# Mutational analysis of a minibinder against a PF07892 family protein

The target is a PF07892 family protein from Bacillota.

Target sequence: MKDIVCIVCPVGCRISVDEENDYKVIGNKCPKGSNYGKKELTFPTRTITSTVKIKNAIHNRLPVKTSSEIPKNMIFDIMRELNKIEVISPIKVGDVILENVLDTGANIVASRDM

Starting binder sequence: SLDEVVNQVFWHLFDMFPEKADPETALSAIDYIEDKYEQFVEENGSGFSDDELLEVQLSIARKGLYKFFGDDLSSDEIELFMKNVRKYMNQ

All structures and binding effects described here are predicted by computation, and none has been measured experimentally.

1. Q91->Y changes the binder's last residue, which only grazes target F76. Predicted binding is unchanged, so the starting design remains the reference, the best design so far. The tyrosine rests against F76, but binder W11 loses its packing and backbone hydrogen bond with target T49, which may offset the gain.

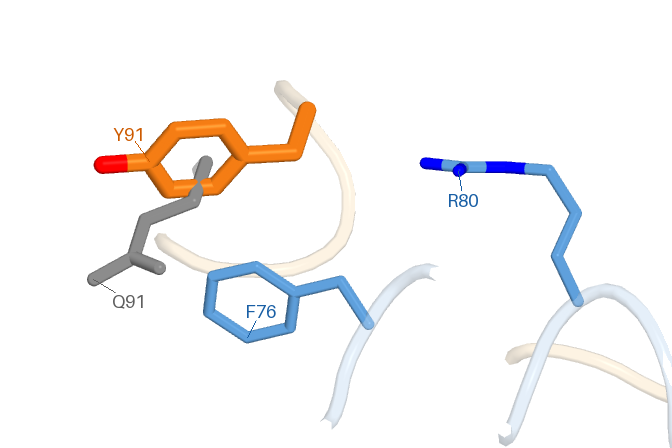
Q91->Y, with the old side chain in gray, the new one in orange, and target F76 and R80 in blue. In every panel, a dashed line is a polar contact in that particular model; a bond that most other predictions lack is treated as absent in the text.

2. F14->T replaces a ring in the binder's first helix that lies against target T49. The mutation is predicted to be tolerated but is not kept. Threonine hydrogen-bonds to T49, and binder D3 reaches target N83, while binder W11 loses its T49 contacts. A polar contact apparently serves about as well here as a nonpolar one.

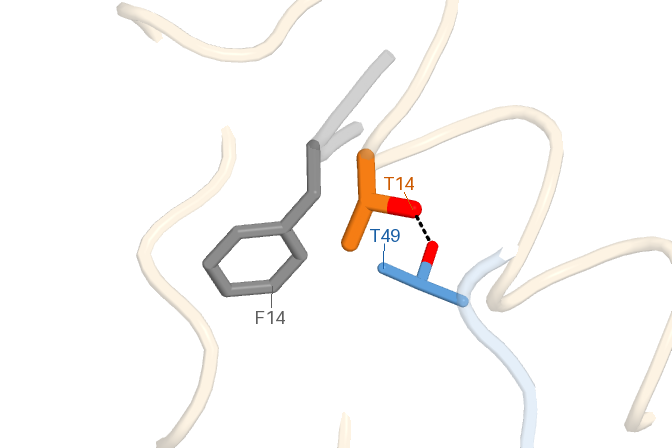
F14->T beside target T49.

3. N7->H/M16->Y alters two first-helix residues. Binder N7 hydrogen-bonds to target S50, T51, R61 and N83, whereas M16 has no stable contact. Predicted binding is reduced, and the reference stands. The variant cannot be placed reliably on the target. Disruption of the N7 network is a plausible cause, although the two mutations are not separated.

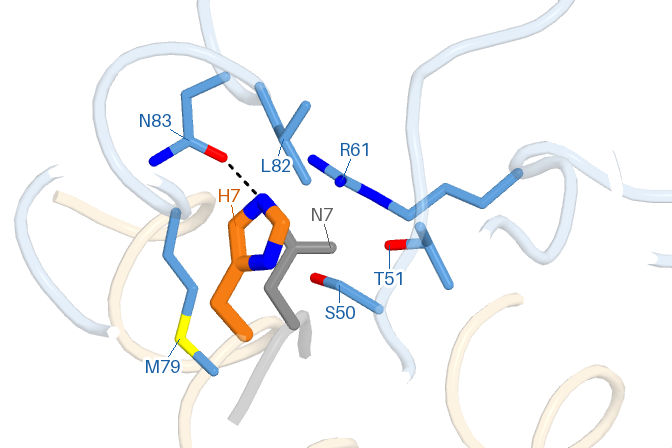
N7->H among target S50, T51, R61, M79, L82 and N83.

4. P18->G affects a binder loop residue with no persistent target contact. Predicted binding is unchanged, and proline is retained. Glycine makes no lasting contact either, suggesting that the interface is insensitive to added flexibility here.

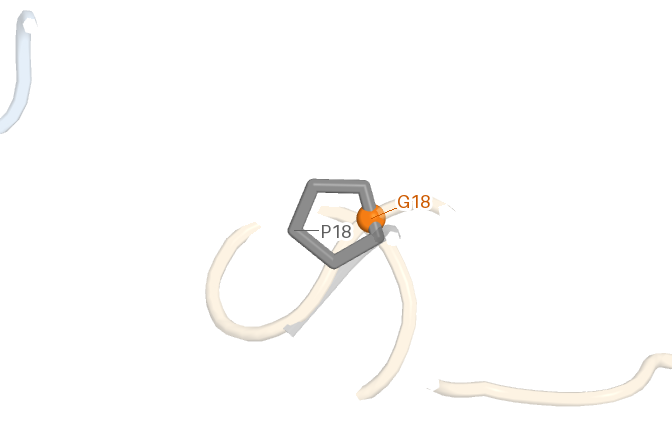
P18->G, with no target residue near enough to draw.

5. E24->D shortens a side chain in the binder's second helix that forms a salt bridge with target R112. The variant is level with the reference by the score and is set aside. Aspartate preserves the charge and the bridge, which probably explains the tolerance, although binder W11 loses its backbone hydrogen bond to target T49.

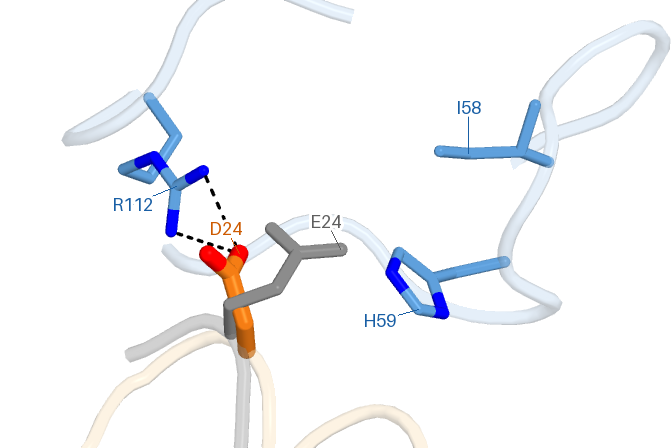
E24->D near target I58, H59 and R112.

6. M16->I exchanges a first-helix residue that does not steadily engage the target. The mutation is predicted to be tolerated, and the reference stays. Isoleucine also remains outside the interface. Binder W11 again loses its contacts with target T49, which therefore seem dispensable.

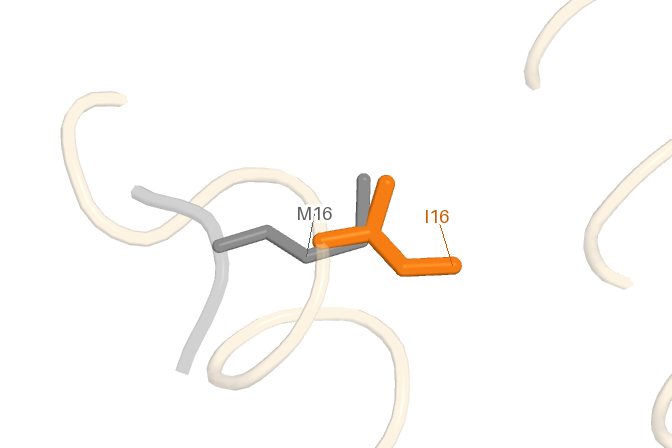
M16->I, with no target residue within drawing distance.

7. Q91->I returns to the binder's terminus and its marginal contact with target F76. Predicted binding is unchanged, and glutamine stays. Isoleucine finds no stable partner, while binder D3 gains contact with target N83 and binder W11 parts from target T49. Together with round 1, this suggests that the terminal side chain matters little.

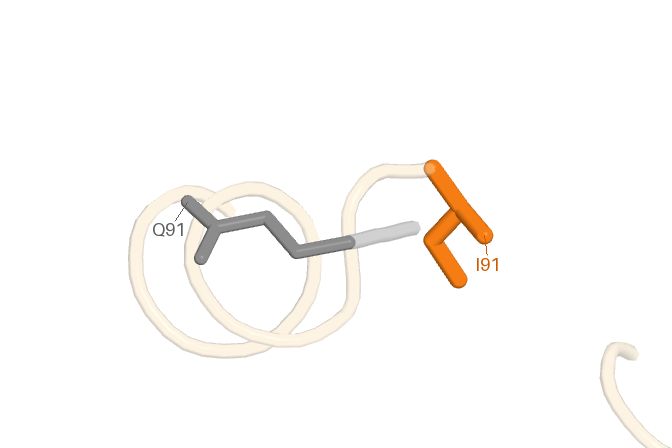
Q91->I, with the old binder superimposed on the new pose and no target residue close enough to show.

8. F10->I removes a first-helix ring seated on target T49, S50, T51 and P63. The variant is expected to be a weaker binder and is dropped. Its position on the target is uncertain, but a smaller, branched side chain probably cannot cover this strand surface as the flat ring does.

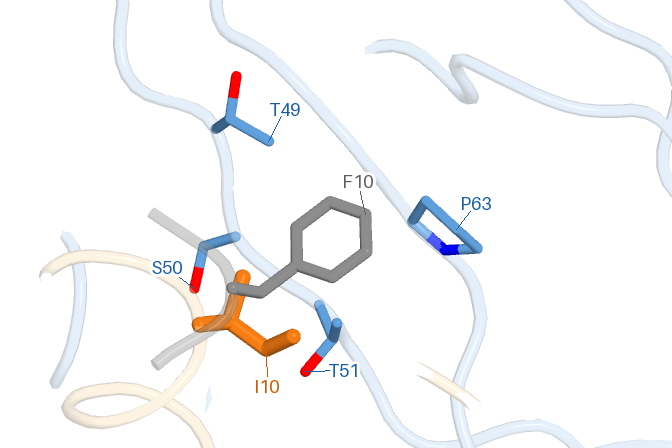
F10->I against target T49, S50, T51 and P63.

9. N7->W changes only the binder asparagine that bonds to target S50, T51, R61 and N83. The mutation is predicted to be severely damaging and is rejected. No dependable bound arrangement emerges. A compact amide can both donate and accept hydrogen bonds, and the bulky indole is unlikely to reproduce that pattern.

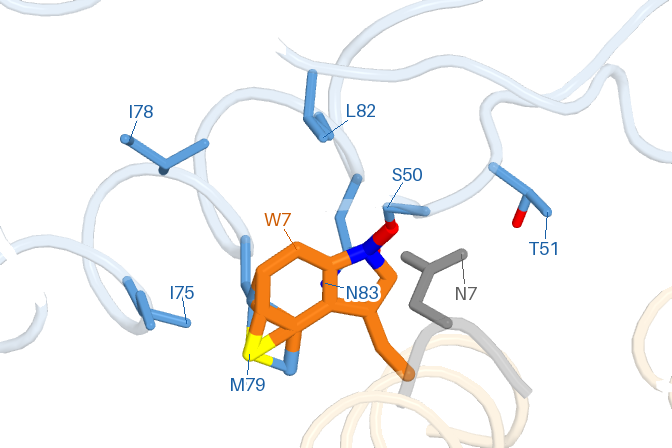
N7->W among target S50, T51, I75, I78, M79, L82 and N83.

10. I30->A trims a second-helix residue that leans on target R61. Predicted binding is unchanged, and the reference is retained. Alanine scarcely reaches R61, and binder W11 loses its packing with target T49. Binder D3, V6 and E34 also engage R61 in the reference, which may make the isoleucine redundant.

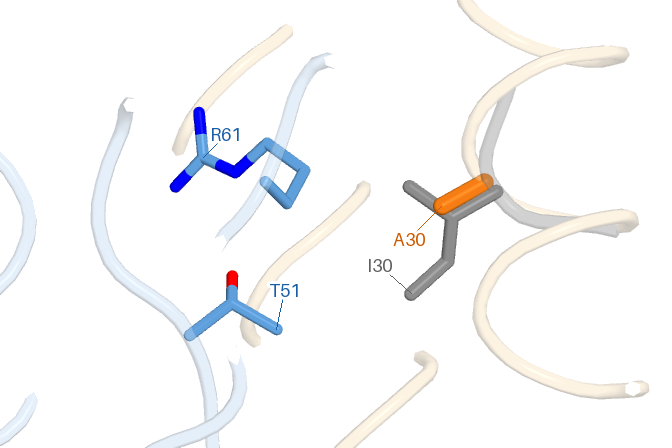
I30->A near target T51 and R61.

11. N7->V/D31->Q alters both the binder's N7 network and second-helix D31, which hydrogen-bonds to target H59. The variant is far inferior by the score and is discarded. Its contacts cannot be assigned with confidence. Valine has no side-chain hydrogen-bonding group, consistent with a need for asparagine at position 7, but D31->Q may share the responsibility.

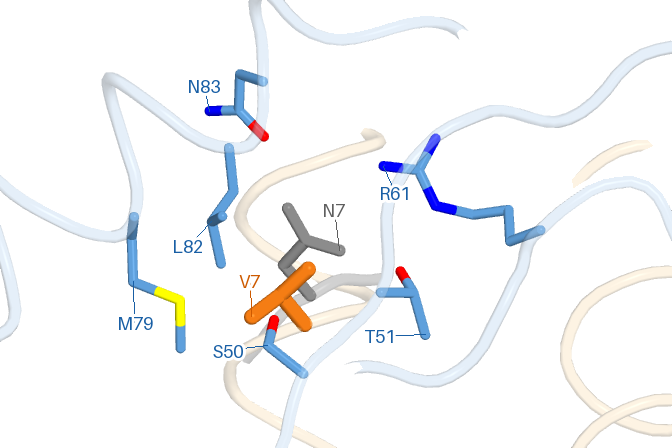
N7->V, superimposed on the reference pose, with target S50, T51, R61, M79, L82 and N83.

12. E4->M replaces a first-helix glutamate that only brushes target N83. Predicted binding is greatly improved, and the variant becomes the reference. Methionine lies against F76, M79 and R80 on a target helix, a largely nonpolar patch that likely suits a flexible hydrophobic chain better than a carboxylate. Binder D3 also gains packing with target R61 and N83, and binder N7 with target M79. Target T49 loses its backbone bond with binder W11 and its contact with binder F14.

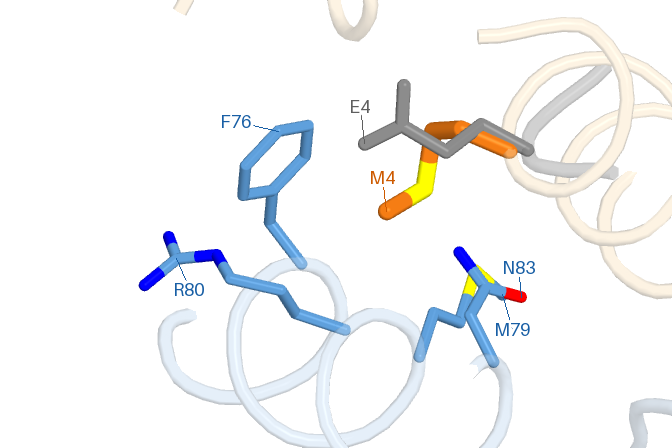
E4->M facing target F76, M79, R80 and N83.

13. D3->Q/D31->L removes two negative charges from the binder. In the reference, D3 forms salt bridges with target K53 and R61 and touches N83, while D31 hydrogen-bonds to target H59 and the N60 backbone. Predicted binding is sharply reduced, and both aspartates stay. The complex is not modelled reliably. Lost charge pairing and hydrogen bonding are likely causes, but each mutation's share is unknown.

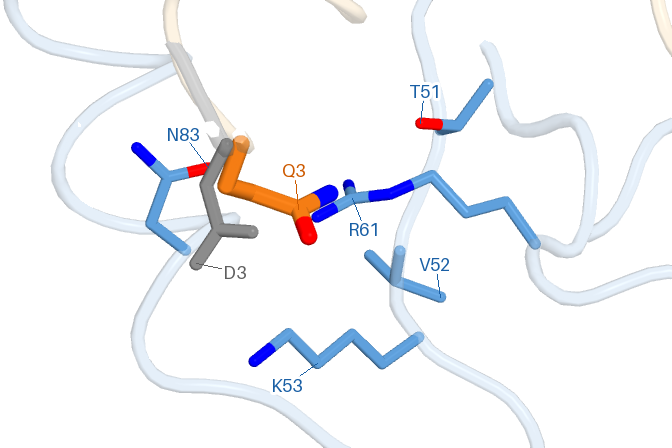
D3->Q, superimposed on the reference pose, with target T51, V52, K53, R61 and N83.

14. M4->A truncates the binder methionine that covers target F76, M79 and R80. The variant is inferior by the score, so M4 is kept. Alanine only skims target N83, and binder D3 loses its salt bridge to target K53 along with its packing. Gains elsewhere, including binder F14 on target T49, evidently do not compensate. The benefit in round 12 thus seems to involve methionine's reach, beyond removal of a charge.

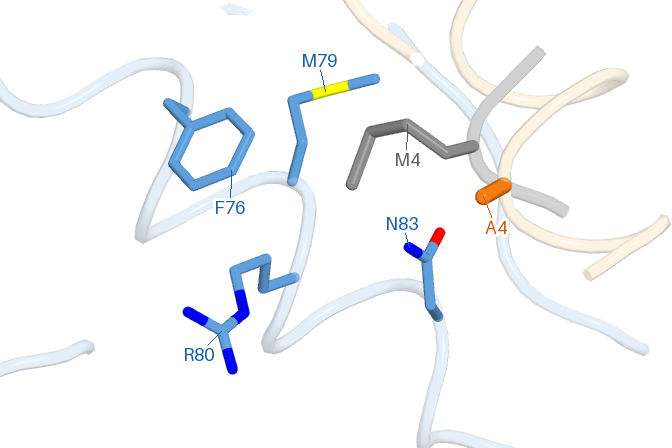
M4->A facing target F76, M79, R80 and N83.

15. D31->N neutralizes the binder aspartate that bonds to target H59 and the N60 backbone. The variant is expected to be a much weaker binder and is not adopted. No trustworthy placement is obtained. Because asparagine is nearly the same size, the result suggests that this target loop requires the carboxylate, for its charge or its ability to accept hydrogen bonds.

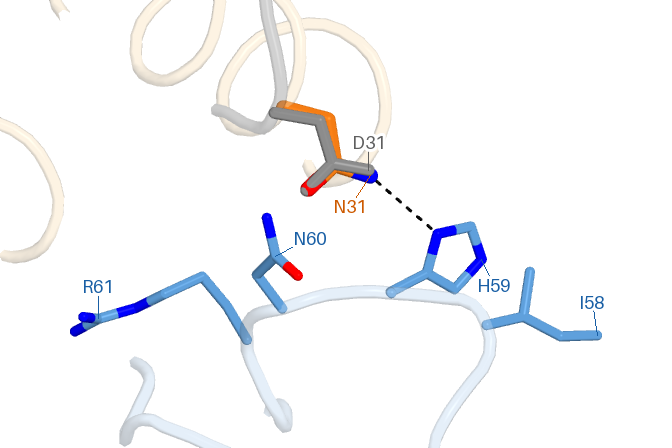
D31->N beside target I58, H59, N60 and R61.

16. P23->V changes a second-helix proline with no consistent target contact. The mutation is predicted to be advantageous and joins M4 in the new reference. Valine meets target P63, and binder D31 gains a hydrogen bond to target N60. The added nonpolar contact probably extends the patch that binder F10 and L27 form around P63.

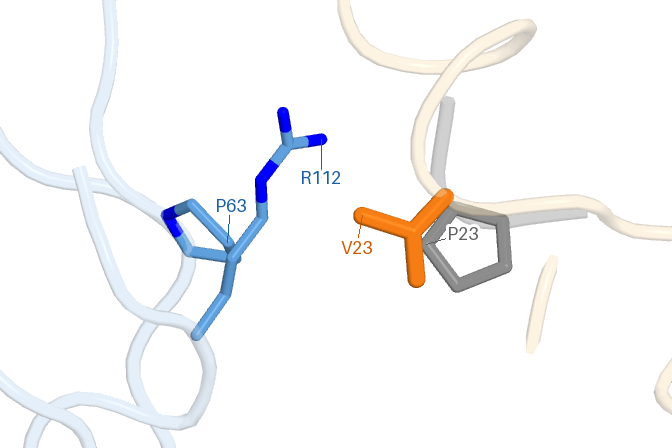
P23->V near target P63 and R112.

17. F10->T/L27->S places small polar residues where binder F10 covers target T49, S50, T51 and P63, and binder L27 touches target H59 and P63. The pair is predicted to impair binding severely and is rejected. Both new residues lose P63 while keeping their other partners. Surrounding contacts also shift, with binder M4 losing target R80 and binder V23 gaining target R112. Reduced burial of P63 is a likely cause, though neither mutation is tested alone.

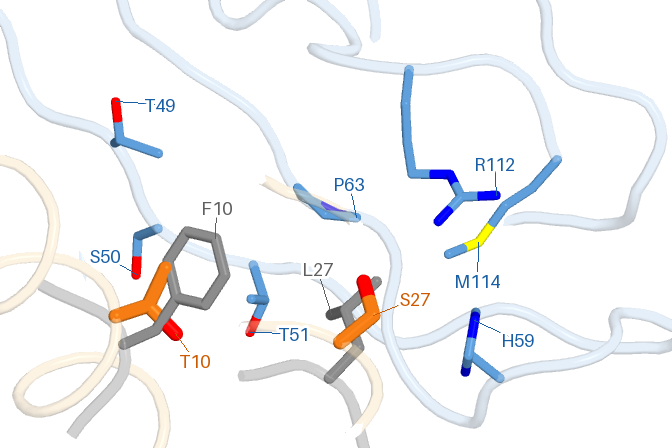
F10->T/L27->S with target T49, S50, T51, H59, P63, R112 and M114.

18. E24->D/Y88->A shortens two binder side chains. E24 hydrogen-bonds to target H59 and pairs with R112, while Y88, in the fourth helix, makes only glancing contact with target K72 and F76. The variant is superior by the score and becomes the reference. D24 lacks the salt bridge and hardly reaches H59, and A88 only grazes F76, so the contacts do not explain the gain. E24->D was neutral in round 5, but on a different background, and neither mutation can be credited alone.

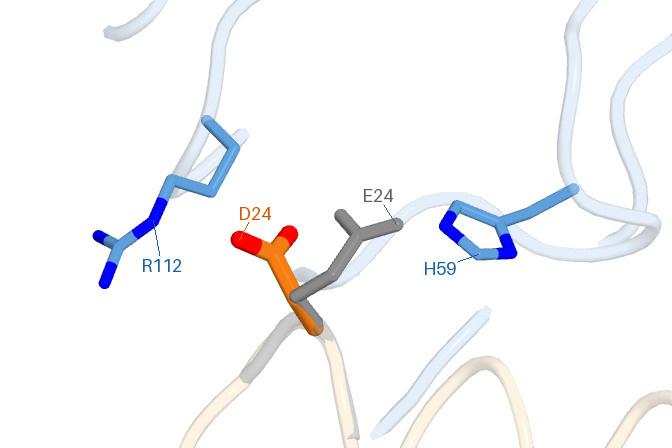
E24->D near target H59 and R112.

The best design overall carries E4->M/P23->V/E24->D/Y88->A. It is expected to be a much stronger binder than the starting design, and its interface is modelled with confidence.

Final binder sequence: SLDMVVNQVFWHLFDMFPEKADVDTALSAIDYIEDKYEQFVEENGSGFSDDELLEVQLSIARKGLYKFFGDDLSSDEIELFMKNVRKAMNQ

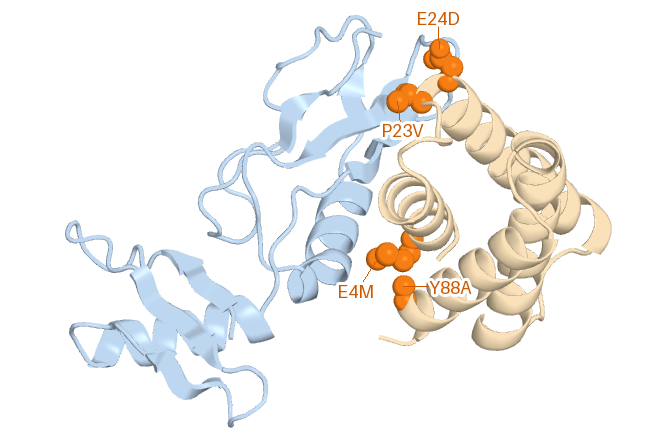
The final complex, with the target in pale blue, the binder in pale orange, and side chains that differ from the start as orange spheres.

For this target, the predictions favor precise polar contacts flanked by hydrophobic packing. On the binder's first helix, they favor a long nonpolar residue such as methionine at position 4, against target F76, M79 and R80. Asparagine at position 7 bonds to target S50, T51 and N83, and phenylalanine at position 10 spans target T49 to T51 and P63. Binder D3 pairs with target K53 and R61, and binder W11 covers target R46, I48, I75 and M79, although neither is tested by a single mutation.

On the second helix, the predictions favor aspartate at position 31 for target H59 and N60, with valine at position 23 and probably leucine at position 27 around target P63. Binder positions 14, 16, 18, 24, 30, 88 and 91 accept the substitutions tried. The predictions argue against replacing binder N7, neutralizing D31, shortening M4, or shrinking the side chains that cover target P63.